The target was a putative pre-16S rRNA nuclease from Clostridia.

Target sequence: MKRFLGIDYGDARTGIAITDALGITAQGLETINNKGSDKIILKRLDELFSQYDVDTIVIGRPINMNGTESERTETTDKFIHKLKCKYNNMKIEIIDERLTTVAAHKTMNFLDVNKYKKKNIVDTISAVYILETYLNKMKNS

Starting minibinder: DDELEKALKALEAWPATRISRSFDKIRDHMKEQKVTDPEEKQVYIDAMEEVEQRNLNILKRFEKENQ

Predicted starting complex, target first:
């Protein structure tokens, strides 16, 4: 059975989520401390793909609520391009982060209020909601 | 204040809530597919165990990093 892997790309830290082996639920996997280097992320993804049978990468695309692009949008788009070039045998699905659930927005807002809780758990939670949004979209199409 | 306290409790409960919701989804899927073969049932049980372990590991890492 094939798994889906979710990515919440960030400059310093990148959150990773994965489905169960049956592809039914989204679960947090890890946070990559990439420290401004996309190479660190790509190296870690190679290791994860050797461990898990993944056929789809689901990545969030941050965009301002008014629909304008930001600096974060541009850096994410460059990373998506690198994913497409390196993993051309995989399906890459892009989730507009404005489409995440109300629960995801509430969770991320609460975590921003408490800096203590911004560590690896925050990034992993974001990746879970990105992947879950995709799973729900598939179910409804 | 009270809103912040609610947010912290929700964050700490997130792994357990995730486990419970995921177990329901996996169990419901097994019932919908009318799985009766013990080896096939074991695949669903293994998926539930994986879900539990991933969420417990996240909680353990959170507690360790904030001590």
């Amino acid at each position: 059975m094939k798994r889906f892997l979710g990515i919440d790309y960030g400059d310093a830290r990148t959150g990773i989520a994965i489905t169960d082996a049956l592809g039914i639920t989204a679960q947090g996997l890890e946070t990559i401390n990439n420290k401004g280097s996309d190479k660190i992320i790509l190296k870690r993804l190679d290791e994860l793909f050797s461990q898990y049978d993944v056929d789809t990468i689901v990545i969030g695309r941050p965009i301002n609520m008014n629909g304008t692009e930001s600096e974060r949008t541009e850096t994410t788009d460059k990373f998506i391009h690198k994913l497409k070039c390196k993993y051309n045998n995989m399906k890459i699905e892009i989730i507009d982060e404005r489409l995440t659930t109300v629960a995801a927005h509430k969770t991320m807002n609460f975590l921003d209020v408490n800096k203590y809780k911004k560590k690896n758990i925050v990034d992993t939670i974001s990746a879970v909601y990105i992947l879950e949004t995709y799973l729900n979209k598939m179910k409804n199409s | 204040d009270d809103e912040l306290e609610k947010a912290l409790k929700a964050l700490e409960a997130w792994p357990a809530t995730r486990i419970s919701r995921s177990f329901d989804k996996i169990r419901d899927h097994m019932k919908e597919q009318k799985v009766t073969d013990p080896e096939e049932k074991q695949v669903y049980i293994d998926a539930m165990e994986e879900v539990e372990q991933r969420n417990l590991n996240i909680l353990k890492r959170f507690e360790k990093e904030n001590q």

All structures and binding outcomes here are computed predictions, with no experiments behind them.

## Mutant 1: R18K, A47T, E50F, N55S

With R18K, A47T, E50F and N55S on the binder, predicted affinity fell far below that of the starting design. Originally, R18 and E50 formed salt bridges with target E132 and R3, A47 rested against target L22, and N55 hydrogen-bonded to target Q27. The mutant had no reliable bound model, and no single replacement could be blamed.

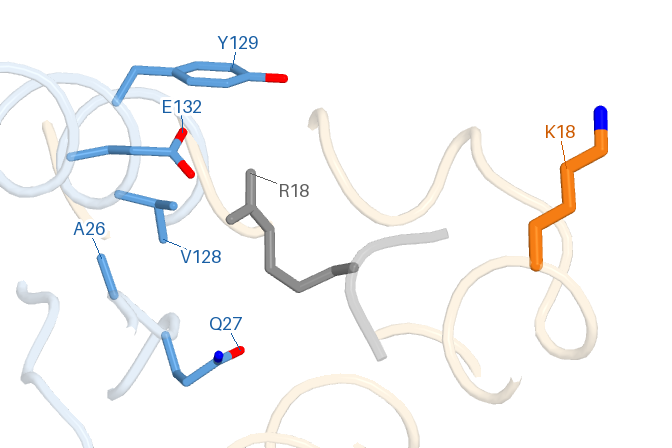
R18K overlaid on the earlier pose near target Q27 and E132, with the old side chain gray, the new one orange and target residues blue. The close-ups each come from a single predicted structure, whose polar contacts are dashed; a bond that most other predictions lack is treated as absent in the text.

## Mutant 2: A47E

Introducing A47E alone was predicted to weaken binding sharply. The alanine, on the binder's second helix, had sat against target L22. No convincing complex emerged, but a longer, charged side chain probably fitted poorly beside that leucine.

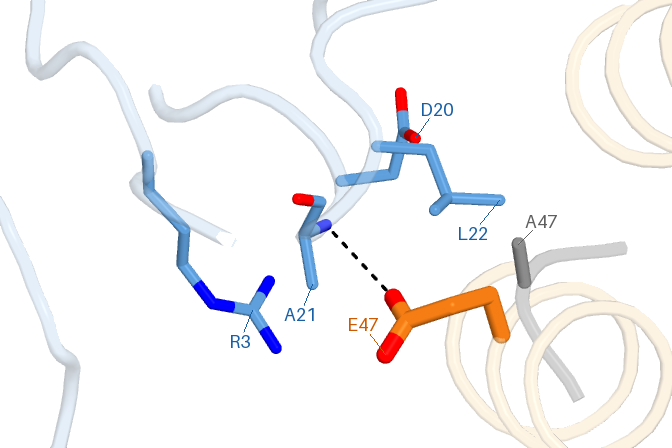
A47E near target D20, A21 and L22.

## Mutant 3: A7W, R18Y, Y44V, I58Q

Together, A7W, R18Y, Y44V and I58Q appeared highly detrimental to predicted binding. Binder A7 had only grazed target F110, but the other replacements removed the arginine paired with target E132, shrank the side chain against target L22, and put a polar group at target G28. Any could have mattered, and the mutant's placement was too uncertain to say more.

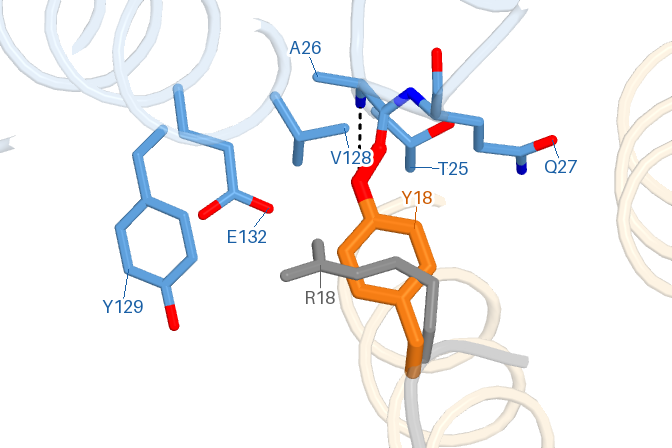
R18Y near target Q27, Y129 and E132.

## Mutant 4: L8S, K25R, I26Q, E65D

For L8S, K25R, I26Q and E65D, predicted binding was much lower. Binder K25 had contacted target T25 and E132, I26 had nestled against target I24 and T25, and E65 had hydrogen-bonded to target N120. L8 had no regular partner. Making a greasy contact polar at position 26 was one plausible cause, though no dependable pose emerged to support it.

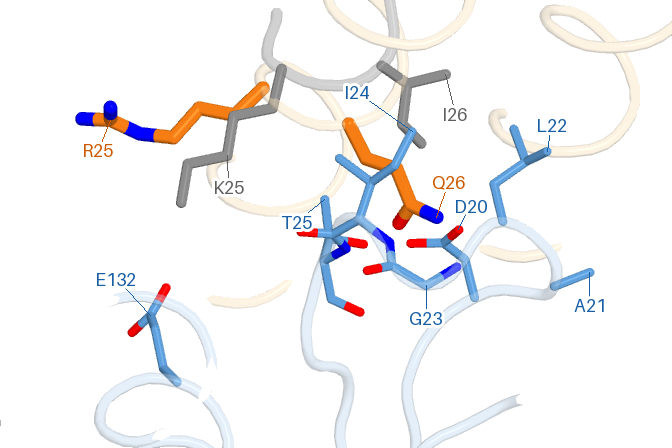
I26Q and K25R overlaid on the earlier pose near target I24, T25 and E132.

## Mutant 5: R54L

The R54L mutant showed a large increase in predicted affinity. The arginine, on the second helix, had touched target I18, Q27 and Y52 and hydrogen-bonded to that tyrosine, but it also held a positive charge close to target R3. Leucine kept just the packing against Q27, while binder E50 gained a hydrogen bond to the backbone of target A21.

Relieving the repulsion probably outweighed the lost contacts, a reminder that a well-connected residue can still be a liability. This mutant became the working design.

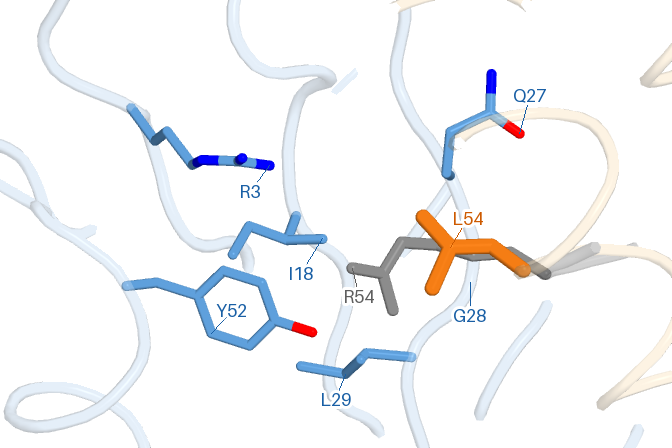
R54L near target R3, I18, Q27 and Y52.

## Mutant 6: D1S, L4F, S20A, E65A

Adding D1S, L4F, S20A and E65A was predicted to improve binding further. Binder positions 1, 4 and 20 made no lasting target contact in the mutant. E65 had by now been lying against target I121, and alanine only brushed that region. Elsewhere, binder W14 gained packing against target Y129, and binder R61 a hydrogen bond to target N120.

The benefit may have been indirect, since alanine favors helices, but no replacement could claim it alone. All four joined R54L in the working design.

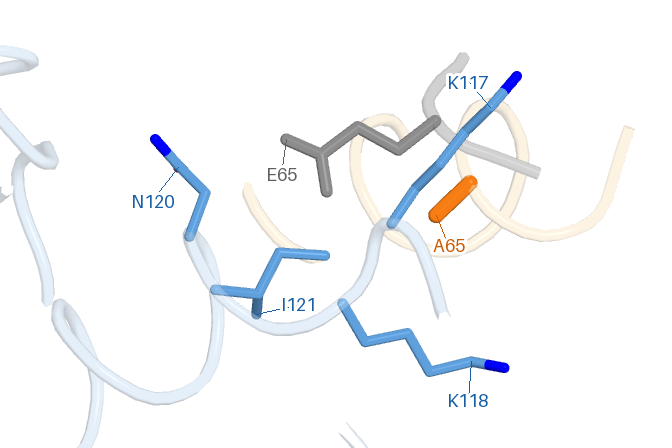
E65A near target K117, K118, N120 and I121.

## Mutant 7: K25Q

K25Q appeared inconsequential for predicted binding. Glutamine, on the first helix, still leaned on target T25 but gave up the salt bridge to target E132. That bridge seemed dispensable, perhaps because binder R18 also paired with E132. The working design kept lysine.

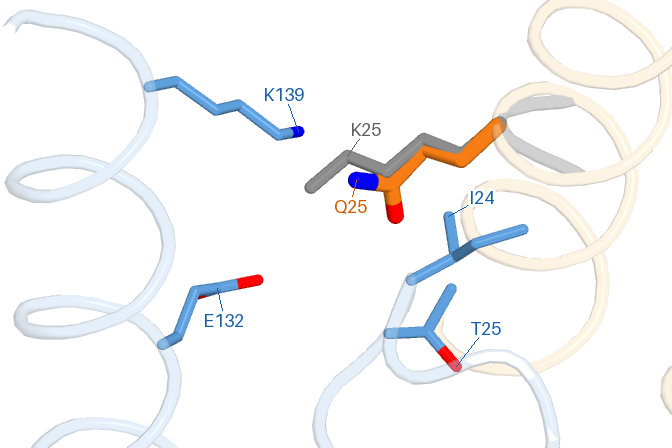
K25Q near target T25 and E132.

## Mutant 8: K25R

For K25R, predicted binding held steady. Arginine preserved the bridge to target E132 but lost the packing against target T25. Farther off, binder R61 gained a hydrogen bond to the backbone of target N120, and binder F62 lost contact with target K118. The replacement was not kept, but its harmlessness here suggested that mutant 4 had suffered from its other changes.

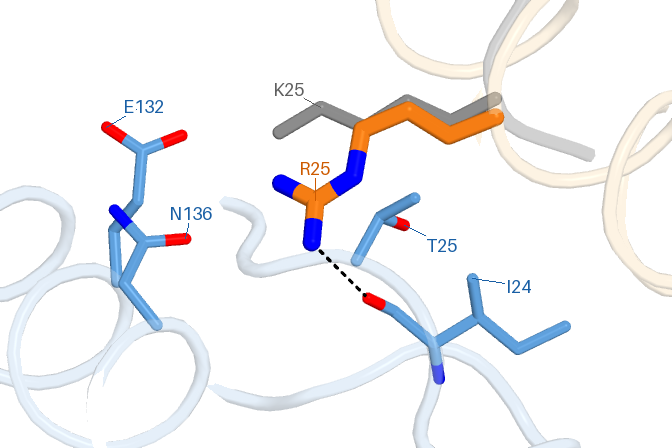
K25R near target T25 and E132.

## Mutant 9: E5R

With E5R on the binder, predicted affinity matched that of the working design. Neither side chain made sustained contact with the target, which probably explained why reversing the charge mattered so little. E5 stayed.

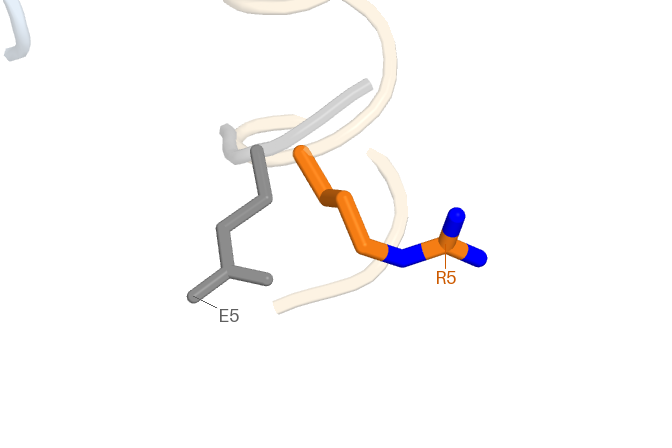
E5R, with no target residue close enough to be drawn.

## Mutant 10: F4Y, R18E, R61K, F62Y

Introducing F4Y, R18E, R61K and F62Y was predicted to weaken binding. Binder R18 had engaged target Q27, E132 and the backbone of A26, whereas glutamate held none of them. Lysine at 61 lost the arginine's hydrogen bonds to target N120 and T124 and its contact with I121. Binder Y62 retained the packing against target K118 and I121, and Y4 reached target M108.

Binder W14 also traded target V128 and Y129 for I121. New contacts, including a bridge from binder R21 to target E132, apparently did not make up for the combined losses, and the mutant was set aside.

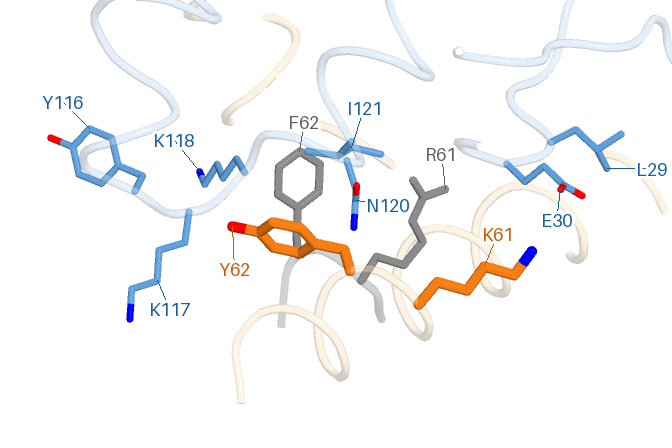
R61K and F62Y near target E30, K118, N120 and I121.

## Mutant 11: E12Q, W14Y, S22Q, F62W

E12Q, W14Y, S22Q and F62W together appeared very damaging to predicted binding. Binder W14 had covered target I125, V128 and Y129, and the small S22 had sat against target T25 while hydrogen-bonding to Q27. Binder F62 had rested on target K118 and I121, with E12 just skimming K118. A smaller ring at 14 or crowding at 22 might have been responsible, but no trustworthy pose was available to check.

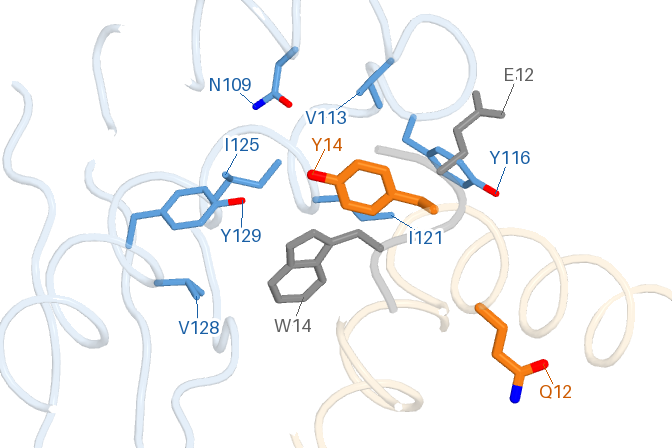
W14Y and E12Q near target I121, I125, V128 and Y129.

## Mutant 12: E50K, L54R, R61L, Q67M

For E50K, L54R, R61L and Q67M, predicted binding was far lower, and the complex could not be modelled with confidence. Binder E50 had paired with target R3, so lysine there and the restored arginine at 54 would both have brought positive charge toward it. That repulsion was a likely contributor. Leucine at 61 also could not hydrogen-bond to target N120 or T124, while binder Q67 had scarcely reached target K117.

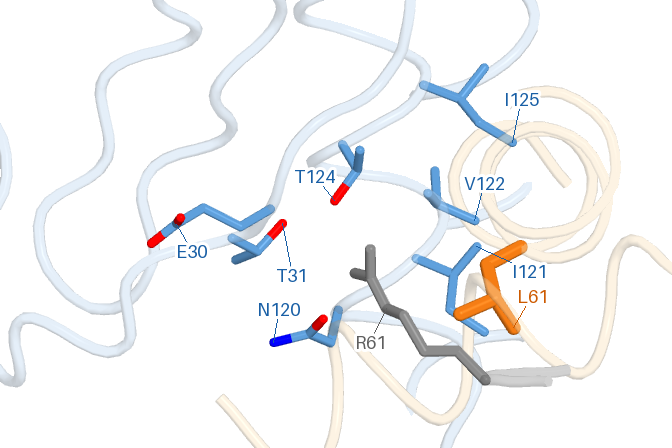
R61L overlaid on the earlier pose near target N120, I121 and T124.

## Mutant 13: R18H

The R18H mutant had about the same predicted affinity as the working design. Histidine kept the hydrogen bond to the backbone of target A26 but gave up target Q27 and E132, and binder W14 lost its packing against target Y129. The salt bridge thus seemed optional here too, and the backbone bond may have mattered more. R18 remained.

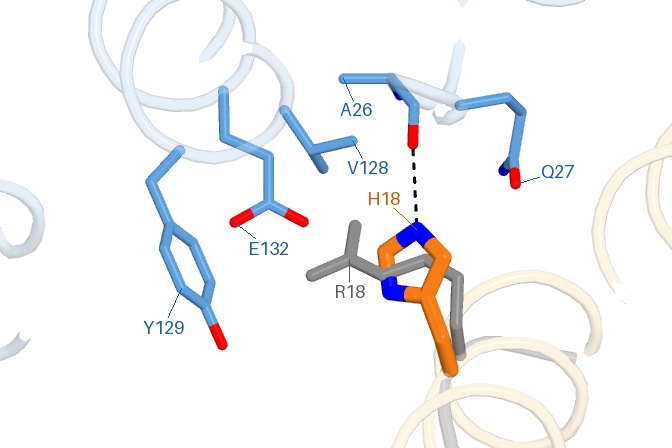
R18H near target A26, Q27 and E132.

## Mutant 14: K25E

Introducing K25E was predicted to leave binding roughly unchanged. Glutamate still touched target T25 but placed a like charge beside target E132. Binder R21 formed a bridge to E132, perhaps offsetting the repulsion, while binder W14 lost its packing on target Y129 and R61 its bond to target N120. The replacement was not carried forward.

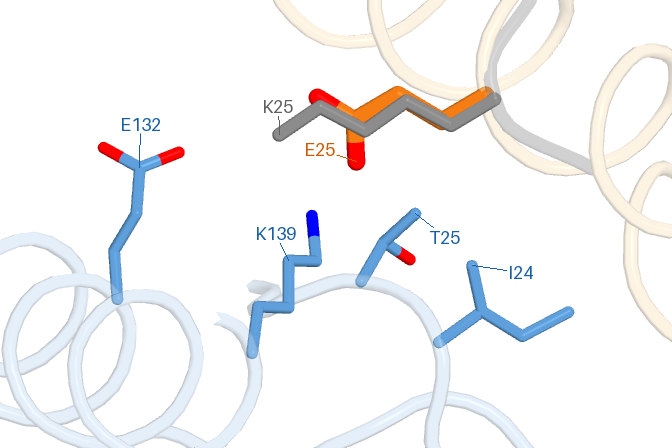
K25E near target T25 and E132.

## Mutant 15: L11G

L11G appeared severely detrimental to predicted binding. The leucine, on the first helix, had only lightly touched target V122 and I125, and glycine made no stable contact. The binder shifted, W14 lost its packing and hydrogen bond with target Y129, and R61 lost its bond to target N120.

The leucine's faint contacts hardly explained so large a drop. Glycine may instead have loosened the helix or removed support for nearby W14.

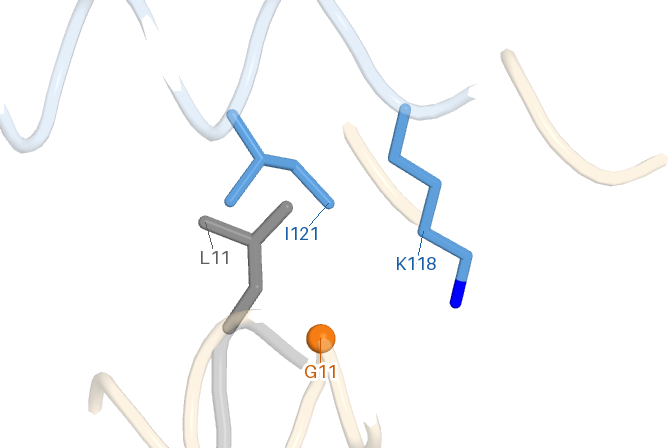
L11G near target K118 and I121, with the old binder overlaid on the new pose.

## Mutant 16: F4Y, K25A, R61D, F62W

For F4Y, K25A, R61D and F62W, predicted binding stayed level. Binder Y4 picked up target V113, while A25 lost the bridge to target E132 and only grazed I24 and T25. Binder D61 kept its contact with target I121 without hydrogen-bonding to N120 or T124, and W62 occupied the phenylalanine's place against target K118 and I121.

The arginine's hydrogen bonds therefore looked expendable in this combination, and F62W seemed an unlikely sole cause of the drop in mutant 11. The working design stood.

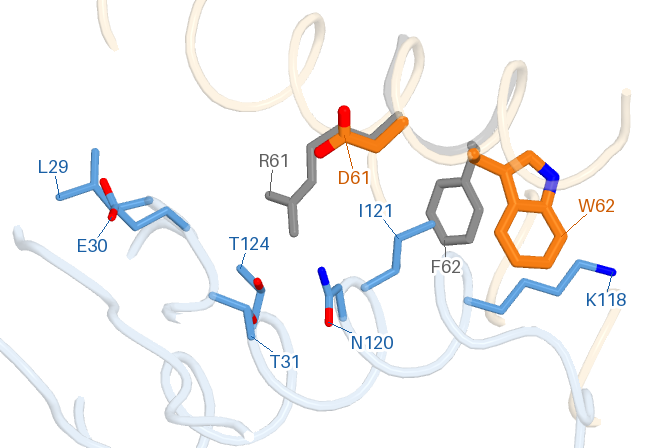
R61D and F62W near target K118, N120, I121 and T124.

## Mutant 17: A7Y, W14I, Y44I, N55V

With A7Y, W14I, Y44I and N55V on the binder, predicted affinity fell steeply. Isoleucines displaced the aromatic rings that had met target I125, V128 and Y129 (from position 14) and L22 (from position 44). Valine could not reproduce binder N55's hydrogen bond to target Q27, and A7 had had no consistent partner. With no credible pose, the causes could not be separated.

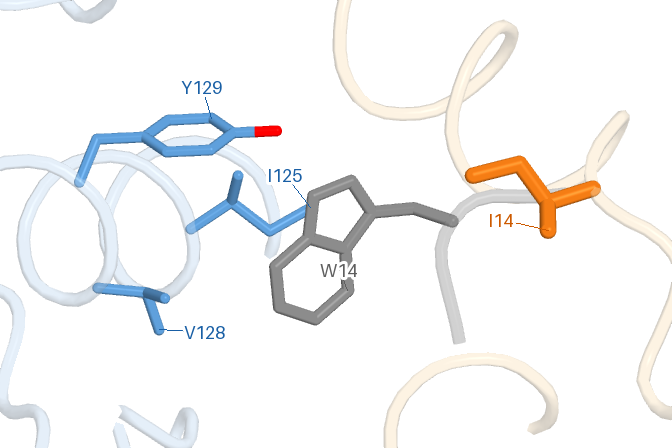
W14I overlaid on the earlier pose near target I125, V128 and Y129.

## The resulting design

The best design was mutant 6, carrying D1S, L4F, S20A, R54L and E65A. Its interface was modelled with confidence, and its predicted binding far exceeded that of the starting design.

Final sequence: SDEFEKALKALEAWPATRIARSFDKIRDHMKEQKVTDPEEKQVYIDAMEEVEQLNLNILKRFEKANQ

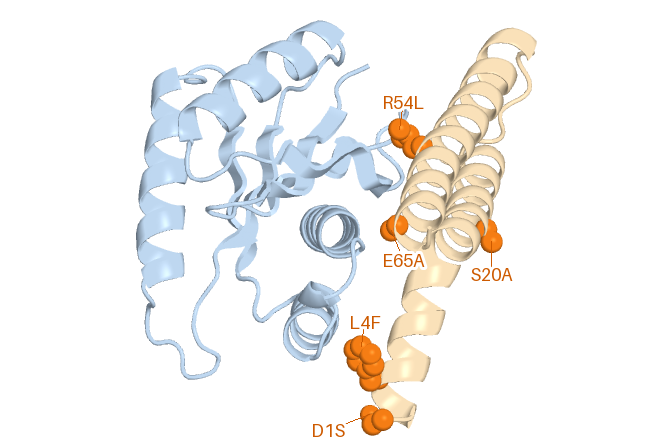
The final complex, with the target pale blue, the binder pale orange and side chains that differ from the start as orange spheres.

## What this target wants

Near target R3, the predictions favored an uncharged leucine at binder position 54, with E50 supplying a complementary charge. Target L22 was met by binder V43, Y44 and a small A47, and target I24 and T25 by binder I26. Binder S22 and N55 provided hydrogen bonds to target Q27.

On the target's helical face, the favored design placed W14 over I125, V128 and Y129, with L11 nearby, and an aromatic residue at 62 against K118 and I121. Support for W14 and most of these supporting contacts came only from the models and from combined replacements.

The predictions were forgiving at binder positions 5 and 25, accepted histidine at 18, and did not require either the position 18 or the position 25 salt bridge to target E132. They most clearly disfavored arginine at 54 beside target R3, glutamate at 47 beside target L22, and glycine at binder position 11.